# Side-chain swaps in a minibinder against (3R)-hydroxymyristoyl-[acyl-carrier-protein] dehydratase

The target is (3R)-hydroxymyristoyl-[acyl-carrier-protein] dehydratase.

Target sequence: MMQPEVLQQQRDDATHASLQLRLPAGLLWFRGHFPGHPILPGVTQINWAMQYAHQLLGIEAAFKGVEVVKFQQPLLPEQQVRLLLEWQPERGKLLFSYRVGGATASSGKIALCR

Starting binder sequence: QLTDKEKEVLYLYFGYPDPRIFEFFIKSKDPEVRRAIREALKNFEKLEFVLKQSPEDREAFKRLARRFR

Predicted complex (target, then binder):
């Protein structure tokens, strides 16, 4: 199992989308990371942000780099999380935020080629 | 020890808010913990994002992975 469960998704407009996700404990990404302390990897969070931005916002720009990434709370098995996406086409930046119960667990800015 | 680039890759890839947790697991001598970390690193290489990283970042990741062989 490599994908979260999508409970709800919507495209708010051409540059904003959101998803409500559940993180099944059986996700591949919890394996070995770490024994007795399963946590969703940062690299997986970034990868999903790009994947859903492509799917919901139609972004096909190529990955250039990651800027301003902060992991403030771990994302845990069976949590429900909200993924917020904002595309800034004139700057070539994809902003993402993962929120749990109204608190930001992680956020970042992904640089894409215009 | 770990270079600054290697620490940056650890933070980005593992996503822990407290770097002491990274150091605890990465410095573990327990063979089962080390095998589990190696397996996780192998799975991360399947991600398109990881494949598209700069050569410098990929090399730092490979150096980290060798610590768990």
């Amino acid at each position: 199992m490599m994908q979260p469960e999508v409970l709800q998704q919507q495209r708010d407009d051409a540059t904003h989308a959101s998803l409500q996700l559940r993180l099944p404990a059986g996700l591949l990404w919890f394996r070995g990371h770490f024994p007795g302390h399963p946590i969703l990897p940062g690299v997986t969070q970034i990868n999903w942000a790009m994947q859903y931005a492509h799917q919901l916002l139609g972004i096909e720009a190529a990955f250039k780099g990651v800027e301003v990434v902060k992991f403030q709370q771990p994302l845990l098995p069976e949590q429900q999380v909200r993924l917020l996406l904002e595309w800034q086409p004139e700057r070539g930046k994809l902003l993402f935020s993962y929120r749990v119960g109204g608190a930001t667990a992680s956020s970042g800015k992904i640089a894409l080629c215009r | 020890q770990l270079t600054d680039k290697e620490k940056e890759v650890l933070y980005l890839y593992f996503g822990y808010p407290d770097p002491r947790i990274f150091e605890f697991f990465i410095k573990s001598k327990d063979p089962e913990v080390r095998r589990a970390i190696r397996e996780a690193l192998k799975n991360f290489e399947k991600l398109e994002f990881v494949l598209k990283q700069s050569p410098e970042d990929r090399e730092a990741f490979k150096r980290l992975a060798r610590r768990f062989r």

Every structure and binding effect described here is computed rather than measured.

## E48->F

Should the binder carry E48->F, its affinity for the target is predicted to fall below that of the starting design, which serves as the baseline. E48, in binder helix 4, only grazes target N47. The mutant cannot be placed reliably on the target, and so faint an original contact does not explain the loss.

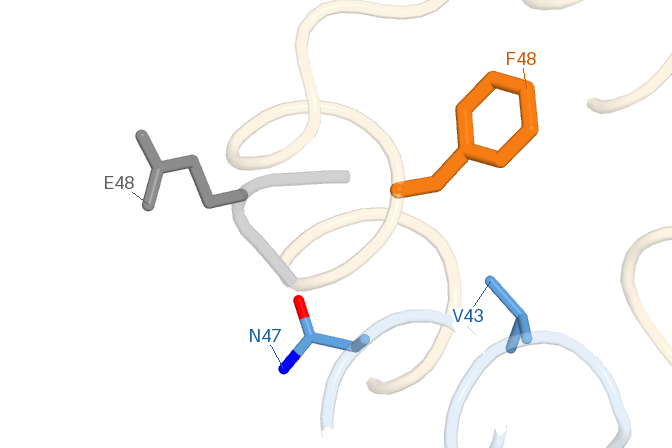
E48->F laid onto the baseline pose near target V43 and N47, with the old side chain in gray, the new one in orange and target residues in blue. Each close-up shows one of several predicted models, with close polar atoms joined by dashes; the text counts only contacts that most of the models share.

## F44->E

For predicted binding, F44->E is very harmful. F44, in binder helix 3, rests against target H33, P41 and V43. The mutant's position is uncertain, but glutamate probably fails because it removes the ring and brings a charge to a largely nonpolar patch.

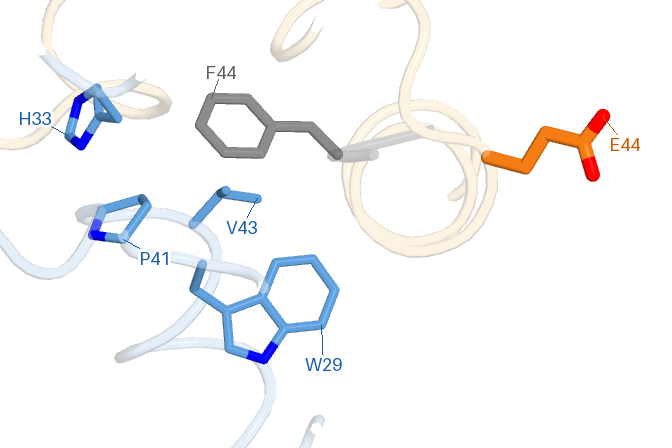
F44->E laid onto the baseline pose, with target W29, H33, P41 and V43.

## F49->W

In the F49->W mutant, modelled recognition of the target is poorer. F49, in binder helix 4, lies among target V43, I46, N47, F63 and V66, and its backbone hydrogen-bonds to N47. No dependable arrangement emerges for tryptophan, whose larger ring system may be too bulky for this site.

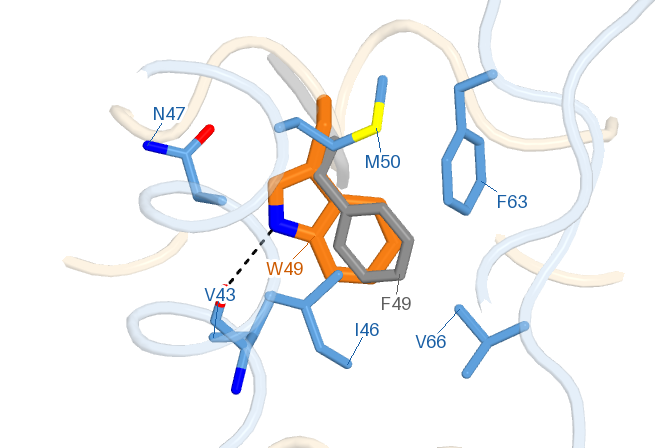
F49->W with target V43, I46, N47, M50, F63 and V66.

## N43->F

The predicted interface for N43->F is far worse than the baseline's. N43, in binder helix 3, leans on target L28. A leucine neighbor might seem to invite a hydrophobic partner, yet the mutant has no well-defined binding mode. The ring may not fit where the small, polar amide does.

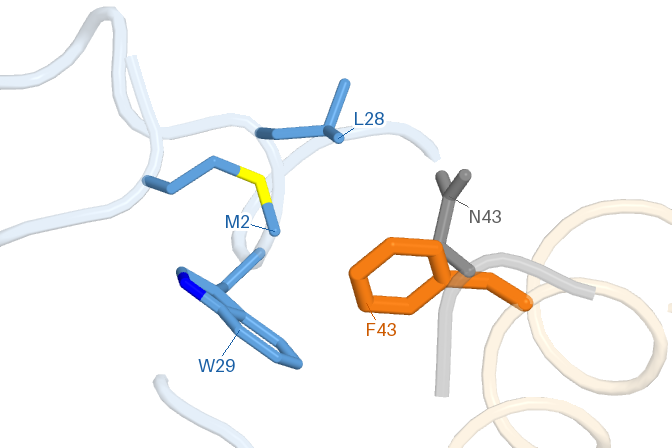
N43->F with target M2, L28 and W29.

## Y16->W

Introduced into this binder, Y16->W is a setback for predicted binding. Y16, in the loop after binder helix 1, lies against target F34, whereas tryptophan meets target I39 and P74 instead. These new contacts apparently do not make up for leaving F34.

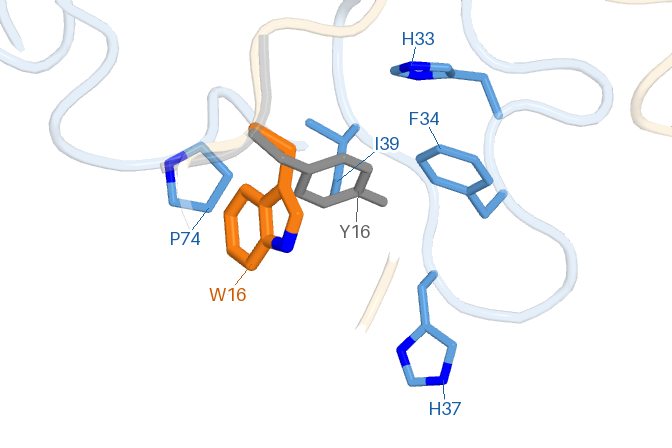
Y16->W with target H33, F34, H37, I39 and P74.

## N43->V

For the binder carrying N43->V, computed association is disfavored relative to the baseline. The mutant's placement is too uncertain to tell whether valine keeps asparagine's contact with target L28. Since a small and a large hydrophobic residue both lose ground, polarity may matter here, and valine's branching also suits a helix poorly.

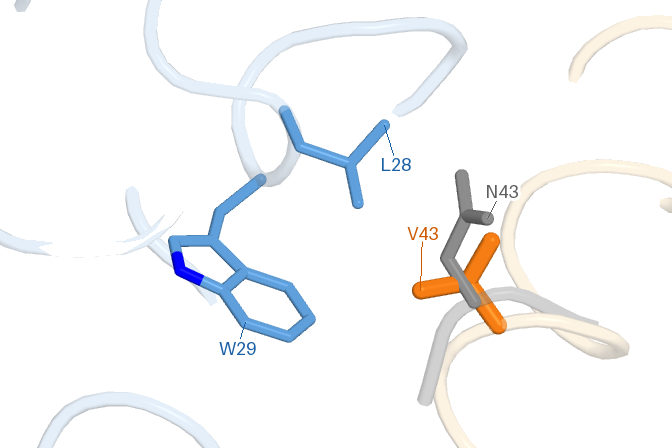
N43->V with target L28 and W29.

## F44->N

With F44->N in the binder, affinity is expected to fall sharply. The swap removes the ring that covers target H33, P41 and V43, and no trustworthy complex results. Neutral asparagine fails as glutamate does, which points to lost nonpolar packing more than to charge alone.

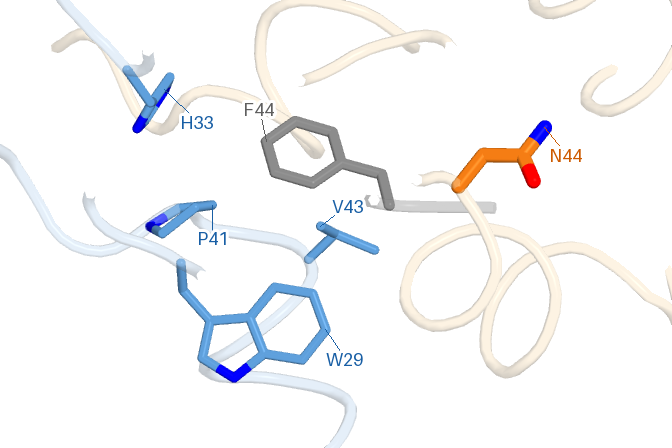
F44->N laid onto the baseline pose, with target W29, H33, P41 and V43.

## Y11->M

For modelled binding, Y11->M is harmful. Y11, in binder helix 1, presses against target F71 and hydrogen-bonds to its backbone, while methionine hardly reaches it. Tyrosine seems useful for combining a broad ring with a hydroxyl.

Elsewhere, binder L12 gains a backbone hydrogen bond with target G42 as binder Y13 loses its bond with target V43. Target P74 trades binder P17 for Y16, and binder F49 leaves target V66.

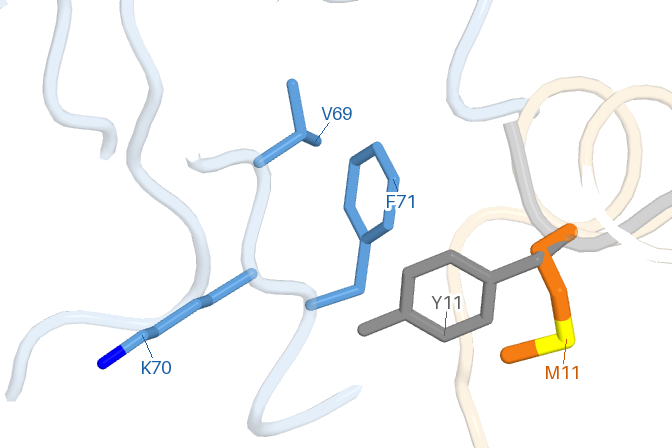
Y11->M with target V69, K70 and F71.

## I37->A

In the I37->A mutant, predicted recognition is much poorer. I37, in binder helix 3, meets target F34, as do binder F14, Y16 and F25. The mutant cannot be positioned with confidence, but alanine is probably too short to complete this hydrophobic cluster.

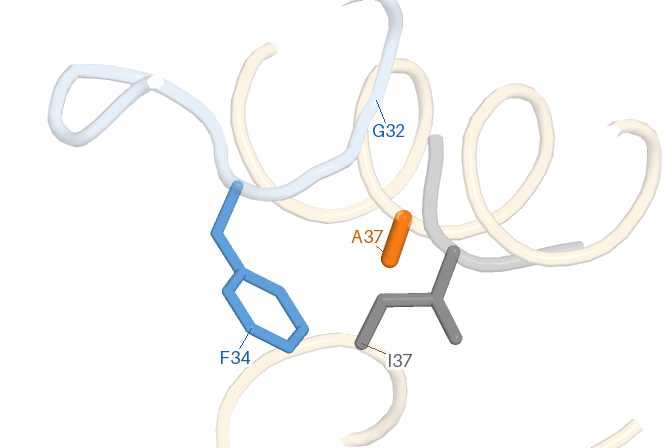
I37->A laid onto the baseline pose, with target G32 and F34.

## F49->V

The computed interface for F49->V is better than the baseline's. Valine keeps contact with target V43, N47 and F63 but gives up I46, V66 and the backbone hydrogen bond to N47. Neighboring binder V50 now reaches target V43, suggesting that a smaller side chain lets helix 4 settle more comfortably. This mutant becomes the baseline.

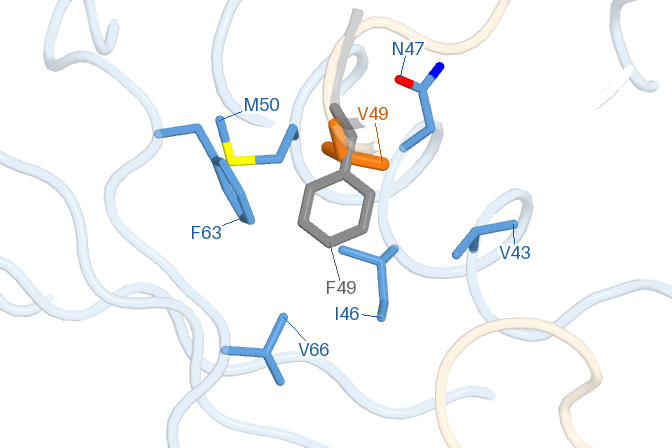
F49->V with target V43, I46, N47, M50, F63 and V66.

## Y16->L

Added to the F49->V baseline, Y16->L is an improvement for predicted binding. In this background binder Y16 touches target F34 and I39, and leucine does the same. Binder P17 gains contact with target F71, binder I21 with target F34, and binder I37 with target P35. Unlike tryptophan, the compact leucine stays on F34 and may let its neighbors draw closer. The swap is carried forward.

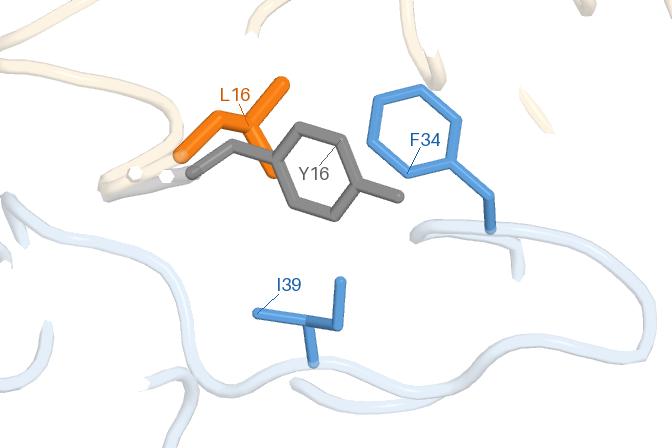
Y16->L with target F34 and I39.

## L47->F

For the binder carrying L47->F, predicted association is strongly disfavored relative to the Y16->L/F49->V baseline. L47, in the loop before binder helix 4, contacts target W29, V43, T44 and N47, and so does phenylalanine. However, binder Y11 leaves target V69, and backbone hydrogen bonds vanish between binder L12 and target V43 and between binder E48 and target N47. The extra bulk plausibly shifts the binder out of its seat.

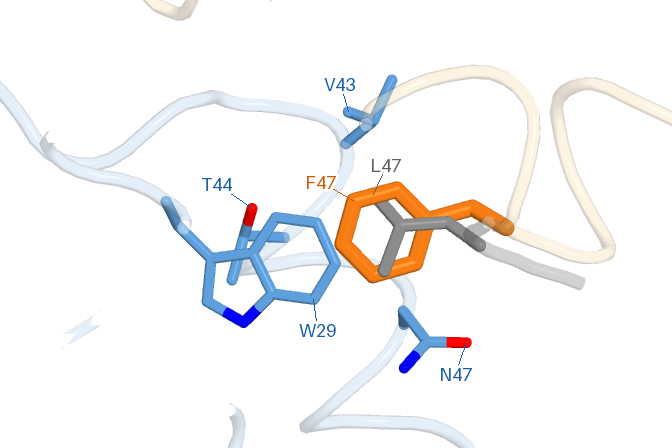
L47->F with target W29, V43, T44 and N47.

## A36->H

Should the binder carry A36->H, its affinity is predicted to drop steeply. A36, in binder helix 3, just brushes target R31, G32 and P35. Histidine settles against P35, while binder I37 loses its own contact with that proline. There may be room for only a small side chain beside this target loop.

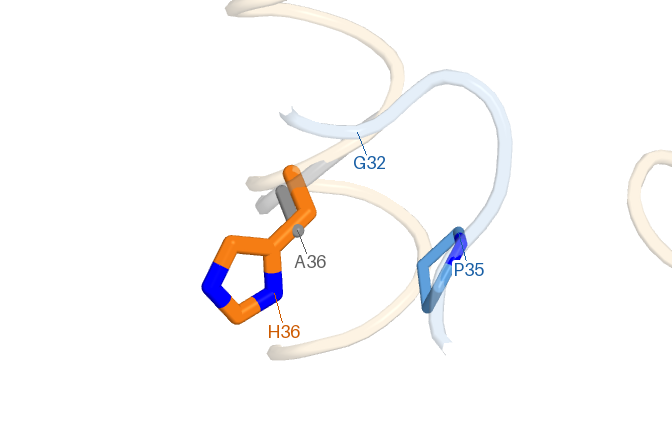
A36->H with target G32 and P35.

## E48->P

For computed binding, E48->P is beneficial. The backbone of binder E48 hydrogen-bonds to target N47, whereas proline only skims that residue, so the contacts do not explain the gain. One possibility is that proline, with its restricted backbone, steadies the start of helix 4. The baseline becomes Y16->L/E48->P/F49->V.

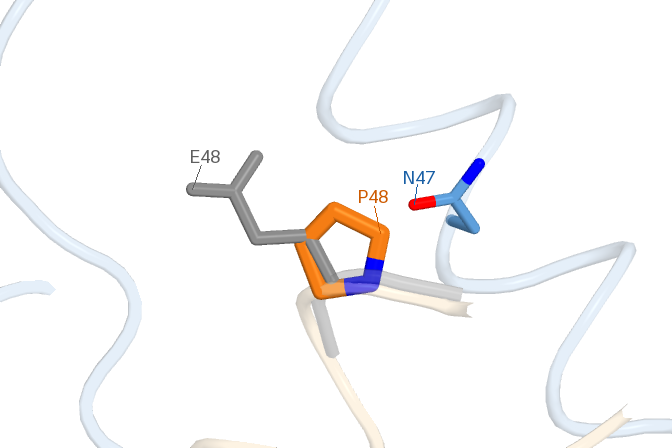
E48->P with target N47.

## F25->I

In the F25->I mutant, recognition is expected to be far poorer. F25, in binder helix 2, spans target F34 and P35, but isoleucine reaches only F34. Binder I21 also loses target F34, binder I37 loses target P35, and binder V49 loses target I46. The flat ring appears to support packing well beyond its own position.

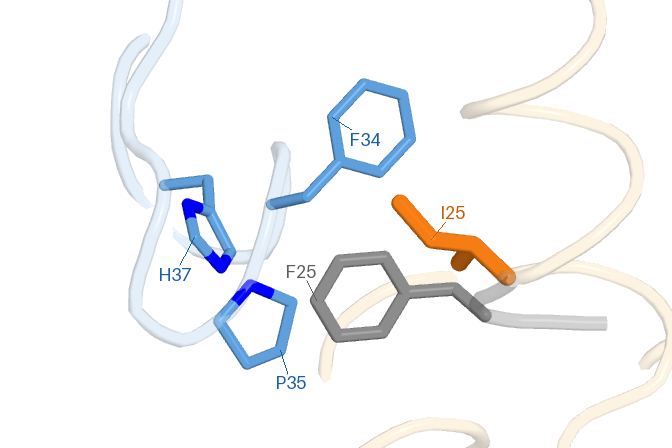
F25->I with target F34, P35 and H37.

## F44->L

The modelled interface for F44->L is much worse than the baseline's. Leucine retains target P41 and V43 but exchanges H33 for W29, and the backbone of binder F14 loses its hydrogen bond to target H33. New contacts from binder F22 to target F34 and from binder V49 to target V43 do not compensate. Together with the polar swaps here, this suggests a need for the ring's shape as well as its hydrophobicity.

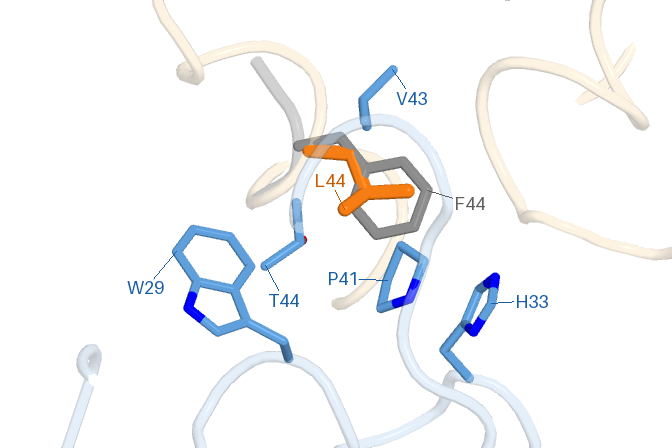
F44->L with target W29, H33, P41, V43 and T44.

## V49->F

Introduced into the baseline, V49->F is a major setback for predicted binding. Binder V49 now contacts target I46, N47 and F63. The restored phenylalanine keeps I46 and F63 and adds target V43, M50 and V66, but loses N47. Wider contact evidently need not mean a better fit, and valine is preferred in this background as in the original one.

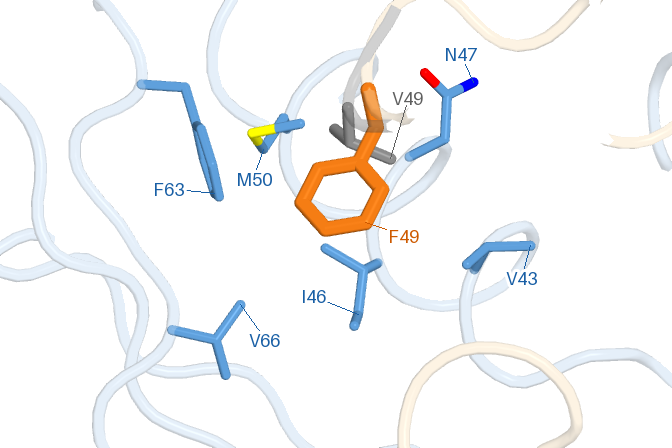
V49->F with target V43, I46, N47, M50, F63 and V66.

## I37->M

With I37->M, computed association is strongly disfavored relative to the baseline. Binder I37 touches target F34 and P35, while methionine keeps only F34. Given that alanine also fares badly, the site seems to favor isoleucine's firm, branched shape over either a short or a flexible side chain.

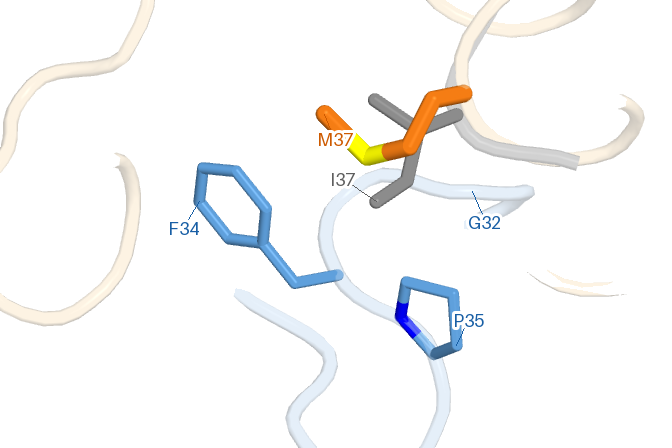
I37->M with target G32, F34 and P35.

## Y16->L/E48->P/F49->V

The best design carries Y16->L/E48->P/F49->V. It is predicted to bind far better than the starting design, and its interface is modelled with confidence.

Final binder sequence: QLTDKEKEVLYLYFGLPDPRIFEFFIKSKDPEVRRAIREALKNFEKLPVVLKQSPEDREAFKRLARRFR

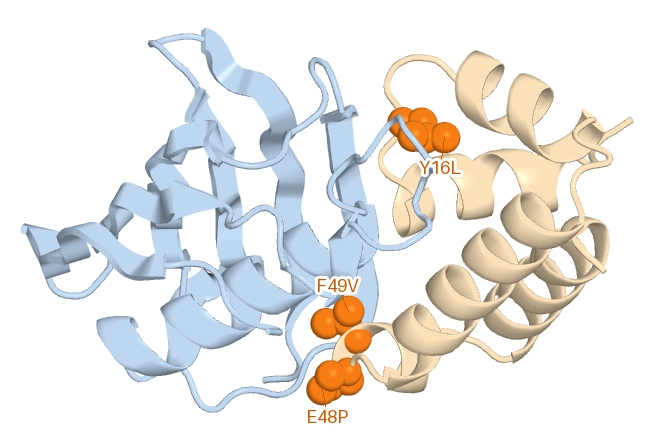
The whole final complex, with the target in pale blue, the binder in pale orange and the side chains changed by Y16->L/E48->P/F49->V as orange spheres.

The predictions favor a binder that surrounds target F34 with nonpolar side chains, here binder F14, L16, I21, F25 and I37. Among the residues tried, position 25 does best with phenylalanine, 37 with isoleucine, and 16 with leucine in place of a large aromatic. Binder F44 supplies a ring against target H33, P41 and V43 that neither polar residues nor leucine can replace. Binder Y11 offers packing and a hydrogen bond to target F71. Backbone hydrogen bonds also link binder Y13 to target G42 and V43, and binder F14 to target H33, although no swap tests these binder positions.

Along the target helix bearing V43, I46 and N47, the predictions favor modest size in the binder: leucine at 47, proline at 48 and valine at 49. They argue against aromatic bulk at these positions, histidine in place of binder A36, and hydrophobic replacements for binder N43.